# Side-chain requirements of a minibinder against an Actinomycetota cupin

## The target and its site

The target is a cupin type-2 domain-containing protein from Actinomycetota. Its site consists mostly of loops, with a few strand residues, and brings together segments from both ends of the chain.

Target sequence: MAVIHADDARRSETPGGVMTTLASPTQGGASRALWKVEAKPGAEGPVHDFDVEQVWSWVAGAATVELGGERFEVTAGDTVVMPARTVRRVLADPATGYTAVVTAAAGARAFAADGTEYGVPPWIA

The binder is a 66-residue miniprotein that meets this surface with two helices.

Starting sequence: SLEEEEEIRLRGMRIYIKEFEAFLDKQGLSEEEKERRLEKYKKNMREVYEAYMKVLREKEEARKKQ

A model of the two together, with the target as the first chain:
């Protein structure tokens, strides 16, 4: 299969937003995961980390990023490299929300702030 | 091992489902709407888990043939 059509993309609803899997091991047999995050105005993502790097690129809206003890604002066009094992939280802009495209190595595993492992999220699987 | 991966995935599924239920409890939904959304979420999680475990099994089978 050469094309993963948008109508076939898996969507996962989460408290922090809707995750659309664009490519992953179960969506096209990819060795990387690529997904889209659509967060409503004011949506608050969880405090968590991952065992691998994530690259976040915002394509619409704005957010506040908390990453490794730093706090900064991002808007459409901005890209953040989130290192492995670095605690983060993404807070959607209260007026606009955001849309971002994110990638990570296949099999990336999520951890809560207290170290509890959540395993591979459904949008990465 | 594949058994360890399965246990991790099952634990993760339960954690994600529990956290989503808590999120829904905060939304002021009717019990009927909460149950509908929770059921859809559980179904999606189960389908993703099954697909991912299939990928892992196929990779293990390919490795054994080397």
């Amino acid at each position: 299969m050469a094309v993963i059509h948008a109508d076939d993309a898996r969507r996962s609803e989460t408290p922090g937003g809707v995750m659309t899997t664009l490519a992953s091991p179960t969506q096209g047999g990819a060795s990387r995961a690529l997904w889209k995050v659509e967060a409503k105005p004011g949506a608050e993502g969880p405090v968590h980390d991952f065992d691998v790097e994530q690259v976040w690129s915002w394509v619409a809206g704005a957010a506040t990023v908390e990453l490794g003890g730093e706090r900064f604002e991002v808007t459409a066009g901005d890209t953040v490299v989130m290192p492995a094992r670095t605690v983060r939280r993404v807070l959607a802009d209260p007026a606009t929300g955001y849309t971002a495209v994110v990638t990570a190595a296949a099999g990336a595993r999520a951890f809560a702030a207290d170290g509890t492992e959540y395993g591979v999220p459904p949008w990465i699987a | 091992s594949l058994e360890e991966e399965e246990e991790i995935r099952l634990r993760g599924m339960r954690i994600y489902i529990k956290e989503f239920e808590a999120f829904l409890d905060k939304q002021g939904l009717s019990e009927e709407e909460k149950e509908r959304r929770l059921e859809k979420y559980k179904k999606n999680m189960r389908e993703v888990y099954e697909a991912y475990m299939k990928v892992l099994r196929e990779k293990e089978e390919a490795r054994k043939k080397q």

Initially, helix 1 lies along the target's C-terminal loop, around E117 to P122, and extends to target E13 and P15. Helix 2 shares that loop and also reaches target R10, E13, P25 and T26. Below, target residues are labelled as such; all others belong to the binder.

All structures and outcomes here are computed, and none has been measured. Each variant is made from, and compared with, the current lead, meaning the best design up to that point.

## The middle of helix 1 and its helix 2 partners

If I to H at position 15 and R to Q at position 37 are introduced, the predicted result is improved binding. In helix 1, H15 rests on target Y118 as isoleucine did, now setting ring against ring. In helix 2, Q37 gives up a salt bridge to target E13. Elsewhere, R11 gains contact with target T116 and Y118 and a hydrogen bond to the backbone of target E117, while E19 leaves target Y118 and V48 leaves target P122. Neither mutation can be credited alone, and both are carried forward.

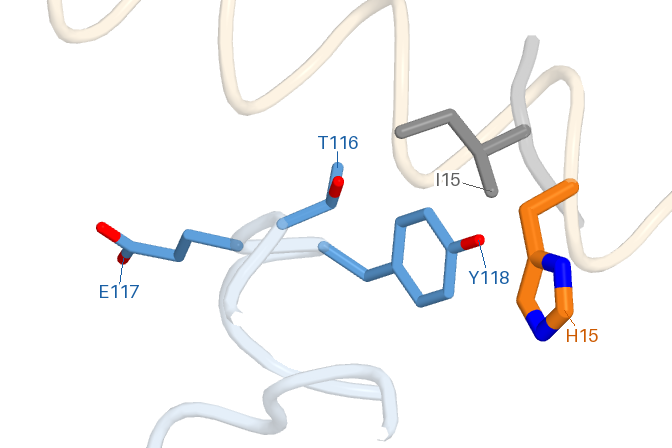
I to H at position 15 near target T116, E117 and Y118, with the old side chain gray, the new one orange and target residues blue. The close-ups each come from a single predicted structure, whose polar contacts are dashed; a bond that most other predictions lack is treated as absent in the text.

The next variant combines Y to L at position 16, E to A at position 19 and Y to F at position 49, and is predicted to bind far more weakly than the current lead. It cannot be placed reliably on the target. In the lead, Y16 covers target P121, P122 and W123, Y49 hydrogen-bonds to the backbone of target V120, and E19 only grazes target E13 to P15. Losing an aromatic face against the prolines is one plausible cause.

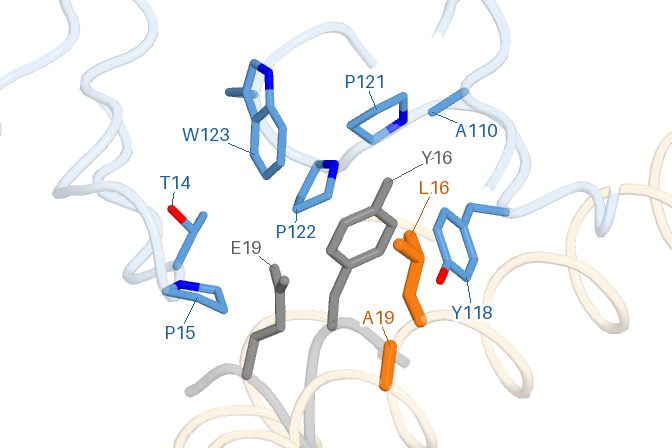
Y to L at position 16 and E to A at position 19, with target T14, P15 and P121 to W123.

For E to D at position 19 with V to N at position 55, the prediction is sharply reduced binding. No dependable arrangement of the complex emerges. Asparagine puts a polar group where valine met target P25, and both new residues favor helices less than those they replace; either effect could contribute.

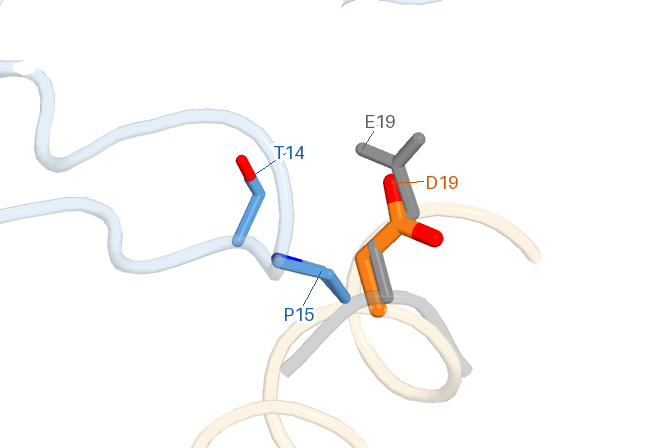
E to D at position 19, beside target T14 and P15.

Carrying F to M at position 23, the binder is expected to attach much more firmly. Phenylalanine lay against the target strand at E13 and T14; methionine keeps these contacts and adds target P15, perhaps because a flexible chain follows the surface better than a rigid ring. Y41 also gains a hydrogen bond to the backbone of target E13, and V48 returns to target P122. This variant becomes the current lead.

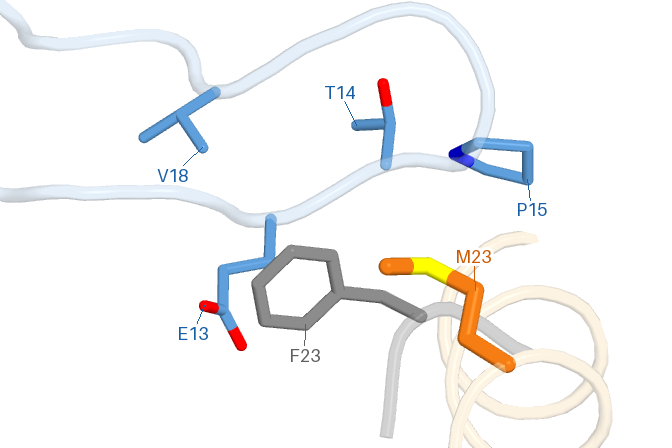
F to M at position 23, with target E13, T14, P15 and V18.

## Helix 2 and the loops around target P122 and T26

If M to S at position 45 is introduced, predicted binding is severely impaired. Methionine sits against target P122, whereas the short, polar serine makes no lasting contact. Y49 also loses its hold on target V120 and P122. The proline ring probably needs the nonpolar cover that methionine supplies, and M45 stays.

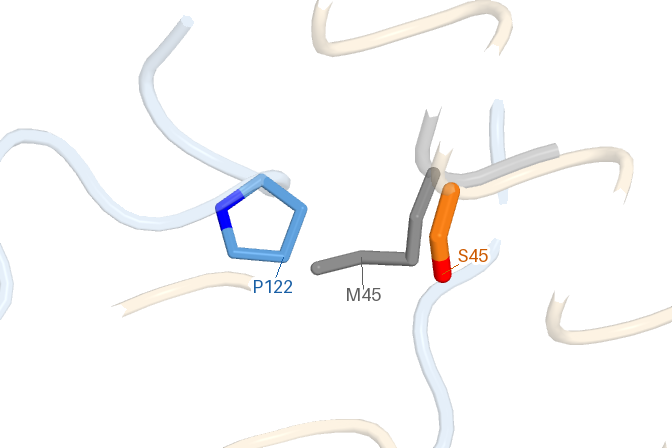
M to S at position 45, opposite target P122.

A variant with R to Q at position 9, A to E at position 51 and V to L at position 55 is modelled as binding more strongly than the current lead. Q9 hydrogen-bonds to the backbone of target V120, where arginine had no stable contact in the lead. E51 remains against target T26 and adds a salt bridge to target R10 and a hydrogen bond to target Q27. L55, like valine, meets target P25. Meanwhile, M23 loses target E13, and Y49 loses target V120 and P122. The gain belongs to the set, and all three mutations enter the lead.

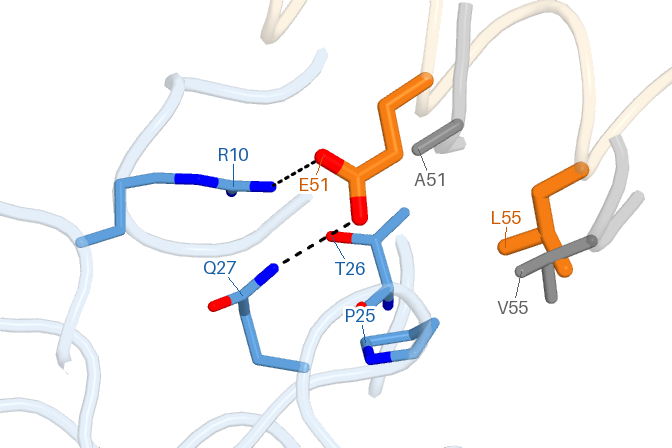
A to E at position 51 and V to L at position 55, with target R10, P25, T26 and Q27.

For Q to I at position 9, M to I at position 23 and M to W at position 45, the computed effect is a large reduction in binding. The binder's placement becomes uncertain, so explanations rest on the old contacts. I9 has no side-chain amide to offer target V120, branched I23 may fit target T14 and P15 poorly, and W45 may crowd target P122.

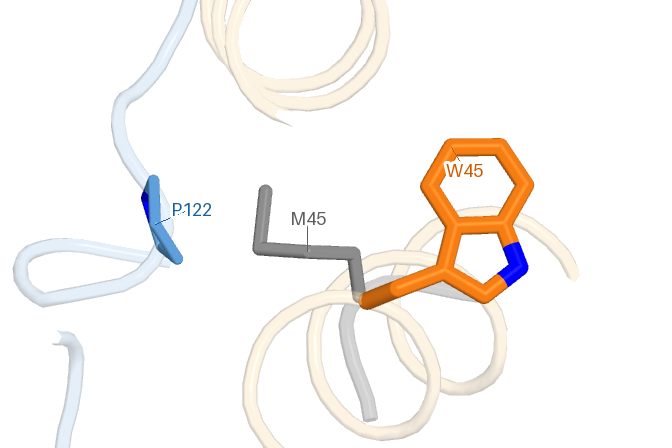
M to W at position 45 near target P122, with the variant superimposed on the earlier design's pose.

## Along target E117 to W123, and across to R10

With H to A at position 15, the binder is expected to attach less firmly. Alanine still touches target Y118, but R11 no longer does, and M23 slips from target T14. A methyl group presumably covers the tyrosine less well than the histidine ring.

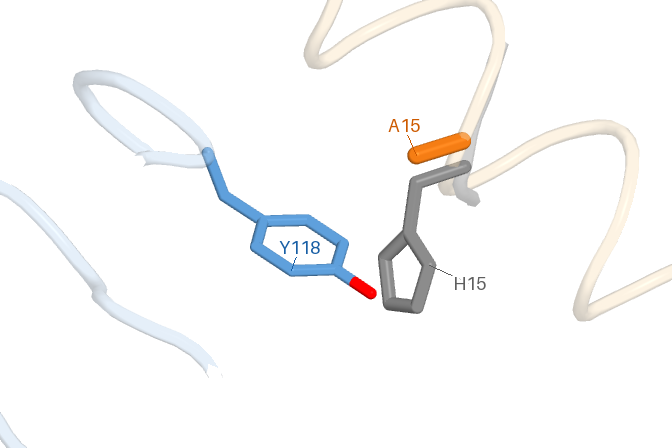
H to A at position 15, beside target Y118.

If I to Y at position 8 and Y to F at position 16 are introduced together, the prediction is a large impairment. Both positions keep their partners: target E117 for Y8, and target P121, P122 and W123 for F16. Q9 gains packing against target V120, and E51 loses its bond to target Q27. These modest shifts do not explain so large a decline.

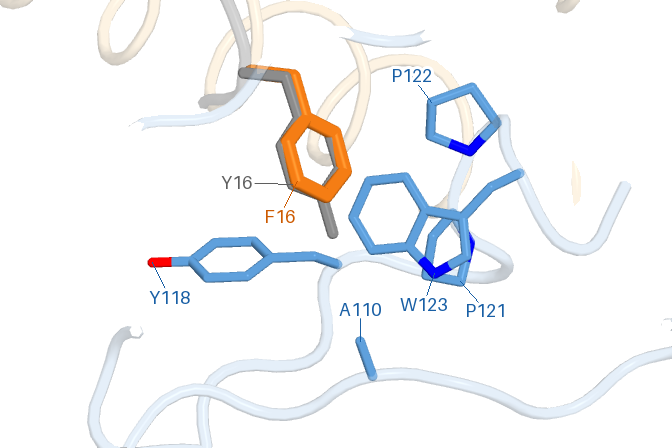
Y to F at position 16, among target A110, Y118, P121, P122 and W123.

The variant with E to D at position 51 is predicted to bind about as strongly as the current lead. The shorter acid stays against target T26 but loses the links to target R10 and Q27, while Q9 settles against target V120. Those polar links therefore appear dispensable, as is common where water competes for them. The lead retains E51.

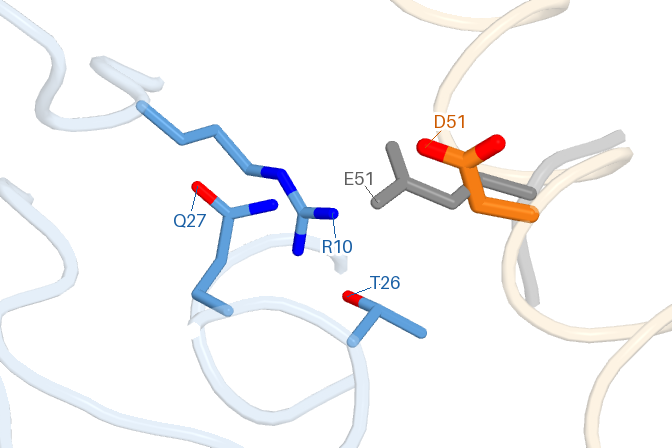
E to D at position 51, with target R10, T26 and Q27.

For I to Y at position 8 alone, the predicted effect is reduced binding. Tyrosine still meets target E117, with the same shifts at Q9 and E51 as in the double variant, and may simply fit less well than compact isoleucine. Since the double variant fares worse, the Y16 hydroxyl probably matters too, although it shows no hydrogen bond to the target.

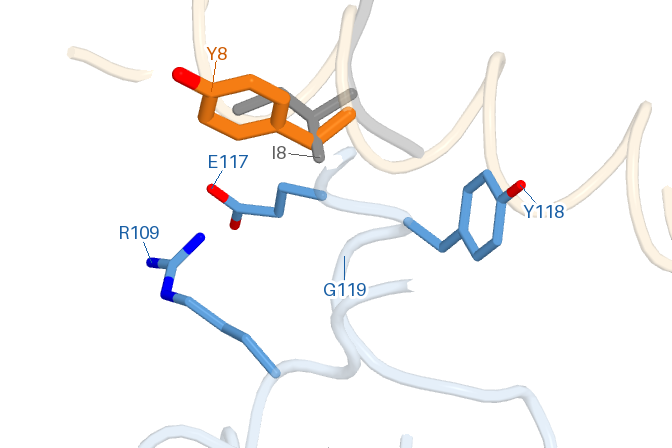
I to Y at position 8, near target R109, E117, Y118 and G119.

Carrying I to M at position 8, F to I at position 20 and Y to F at position 52, the binder is expected to attach far less firmly. M8 extends from target E117 to Y118 and G119, I20 trades target E13 for T14 and P15, and F52 loses target V120. L24 and Y41 gain contacts around target P15, but Y16, E19 and M23 part from target P122, P15 and T14, respectively. So broad a rearrangement suggests a shifted binder, with no single mutation identifiable as the cause.

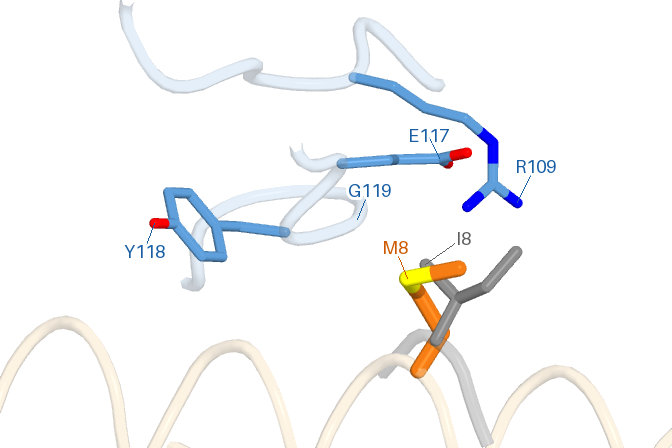
I to M at position 8, with target R109 and E117 to G119.

If G to H at position 12 is introduced, computed binding is greatly impaired. Glycine makes only glancing contact with target Y118, yet the histidine variant has no well-defined bound position. The absence of a side chain probably lets helix 1 approach the target loop closely, leaving no room for a ring.

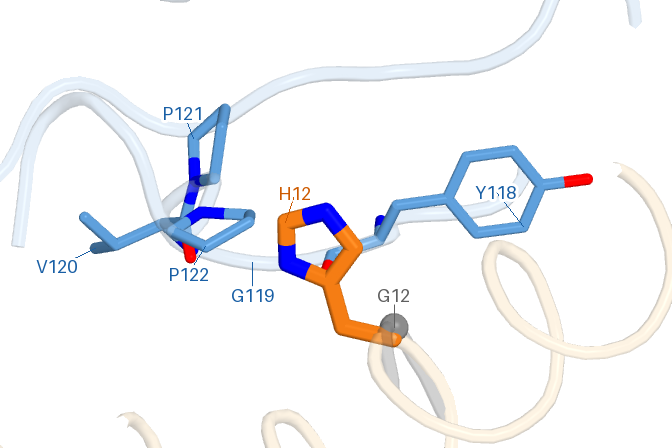
G to H at position 12, facing target Y118 to P122.

With Q to T at position 9, the variant is modelled as binding more weakly than the current lead. The hydrogen bond to the backbone of target V120 disappears, as does that between E51 and target Q27. Threonine can form hydrogen bonds, but seems too short to reach the loop from here.

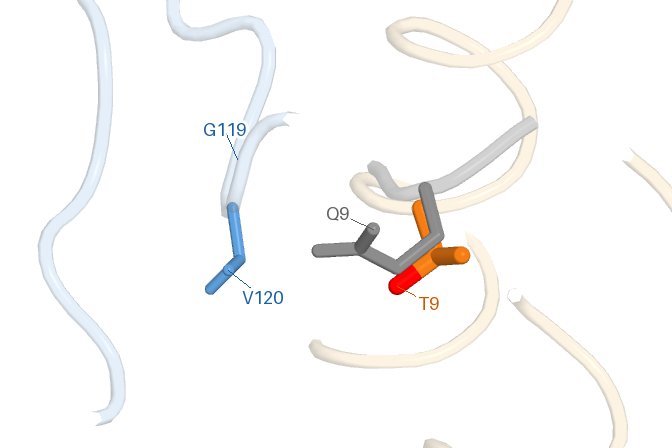
Q to T at position 9, near target G119 and V120.

For I to W at position 8 with E to G at position 51, the prediction is a steep fall in binding. W8 keeps target E117 and adds target R109, and Q9 gains packing against target G119 and V120. G51, however, loses target R10 and Q27 and scarcely reaches target T26. Lost packing there, a helix loosened by glycine and the bulky ring at position 8 are all possible causes.

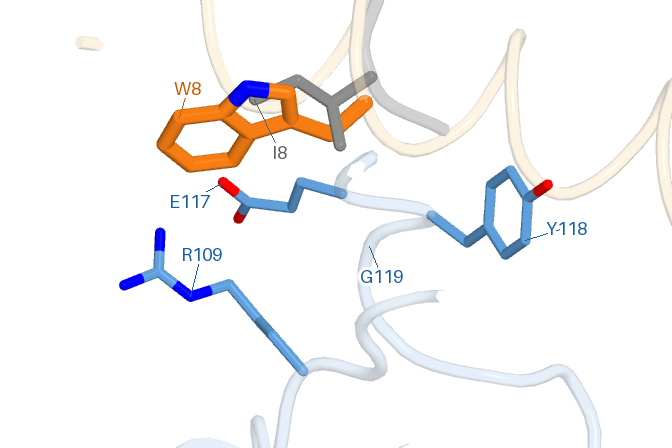
I to W at position 8, beside target R109, E117, Y118 and G119.

## The edge at target E13 to P15 and the surface around T26

Carrying Y to N at position 41, the binder is expected to attach with roughly equal firmness. Asparagine gives up both the packing and the backbone hydrogen bond at target E13, and M23 loses target T14, while Q9 gains contact with target G119 and V120. Either the tyrosine contributes little or the gains offset its loss. Y41 remains in the lead.

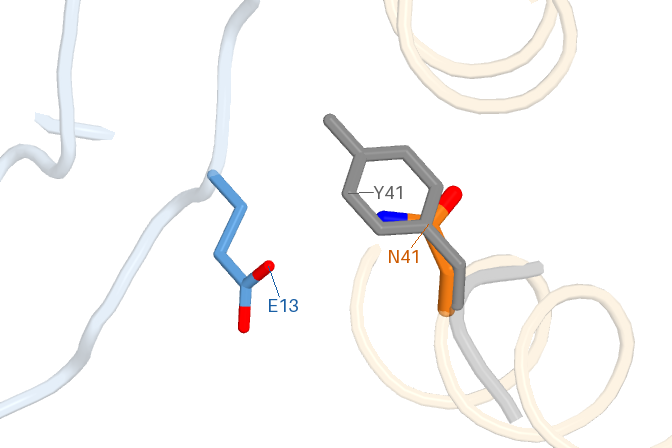
Y to N at position 41, opposite target E13.

If E to T at position 19 is introduced, predicted binding is essentially unchanged. Threonine lies against target P15 just as glutamate does, and Q9 adds packing against target V120. The proline contact apparently needs no charge. The mutation is not carried forward.

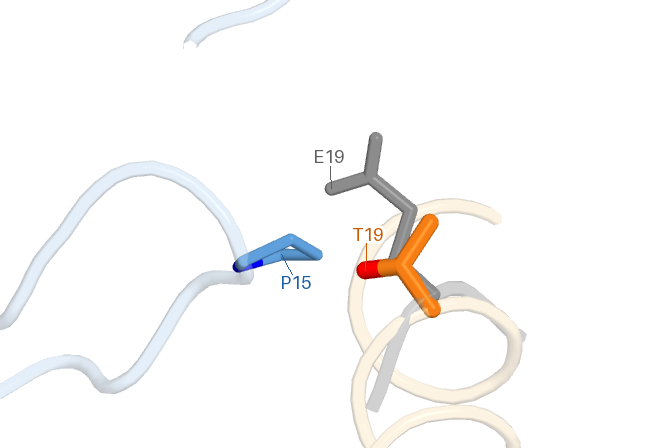
E to T at position 19, beside target P15.

The variant pairing E to I at position 19 with E to L at position 51 is predicted to bind more weakly than the current lead. I19 keeps target P15, and L51 keeps target T26 but cannot form the polar links to target R10 and Q27. Aspartate loses those links without evident cost, so their absence is an insufficient explanation. An acid near the target arginine may still help, or isoleucine may suit position 19 poorly.

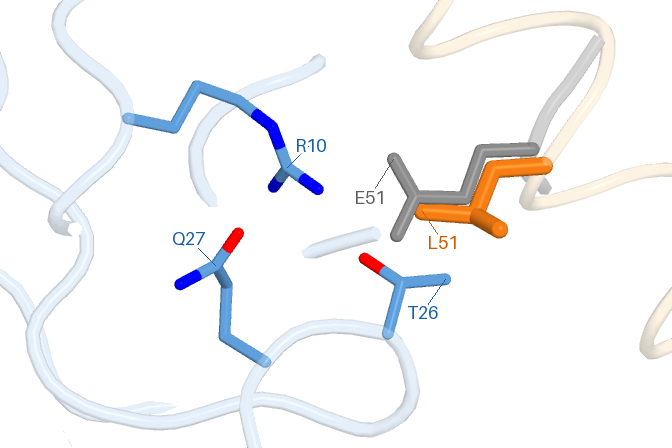
E to L at position 51, with target R10, T26 and Q27.

For Y to Q at position 52, the computed effect is greatly reduced binding. Tyrosine spans target T26, V120 and A125, whereas glutamine retains only the last of these. E51 also loses target Q27, and Q9 gains target G119. The full tyrosine side chain seems necessary to bridge the two target loops, consistent with the loss of target V120 in the earlier F52 variant.

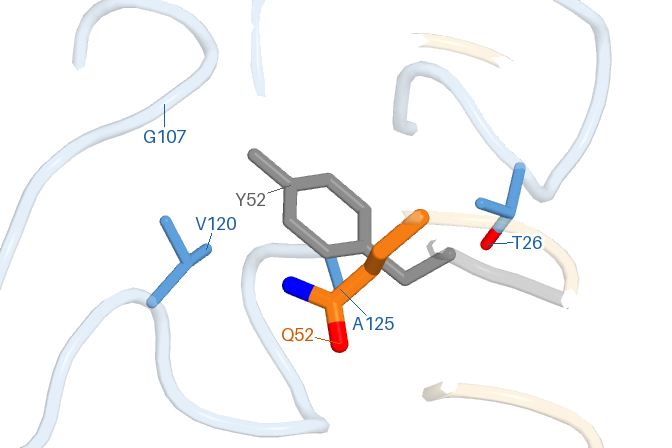
Y to Q at position 52, among target T26, G107, V120 and A125.

## The interface as a whole

The best design overall is the lead established by the sixth variant. It carries Q9, H15, M23, Q37, E51 and L55, has a confidently modelled interface, and is predicted to bind far better than the starting design.

Final sequence: SLEEEEEIQLRGMRHYIKEFEAMLDKQGLSEEEKERQLEKYKKNMREVYEEYMKLLREKEEARKKQ

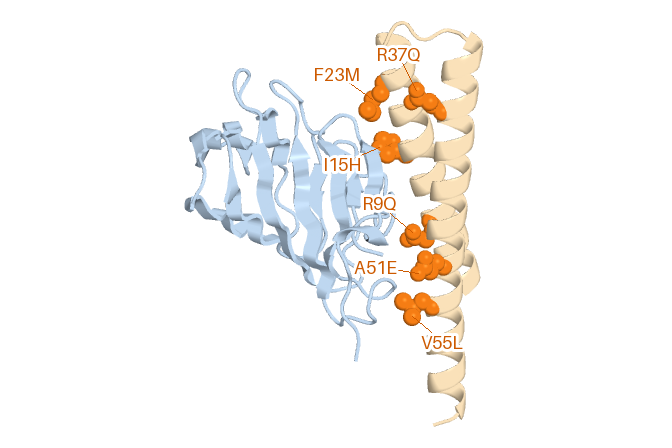
The final complex, with the target pale blue, the binder pale orange and side chains that differ from the start as orange spheres.

The predictions favor a binder that fits closely along the target's C-terminal loop. They prefer tyrosine at position 16 over target P121 to W123, methionine at 45 against target P122, and tyrosine at 52 between target T26, V120 and A125. Further support comes from isoleucine at 8, a glutamine at 9 long enough to reach the target backbone, and a histidine ring at 15 against target Y118. Beyond that loop, flexible methionine at 23 suits target T14 and P15, while an acid at 51 and leucine at 55 are favored on less direct evidence.

Positions 19 and 41 tolerate threonine and asparagine, respectively, so a visible contact does not always mark an essential side chain. The predictions argue against bulk at position 12, large aromatic rings at 8, short side chains at 9, 15 and 45, and replacement of the tyrosine at either 16 or 52.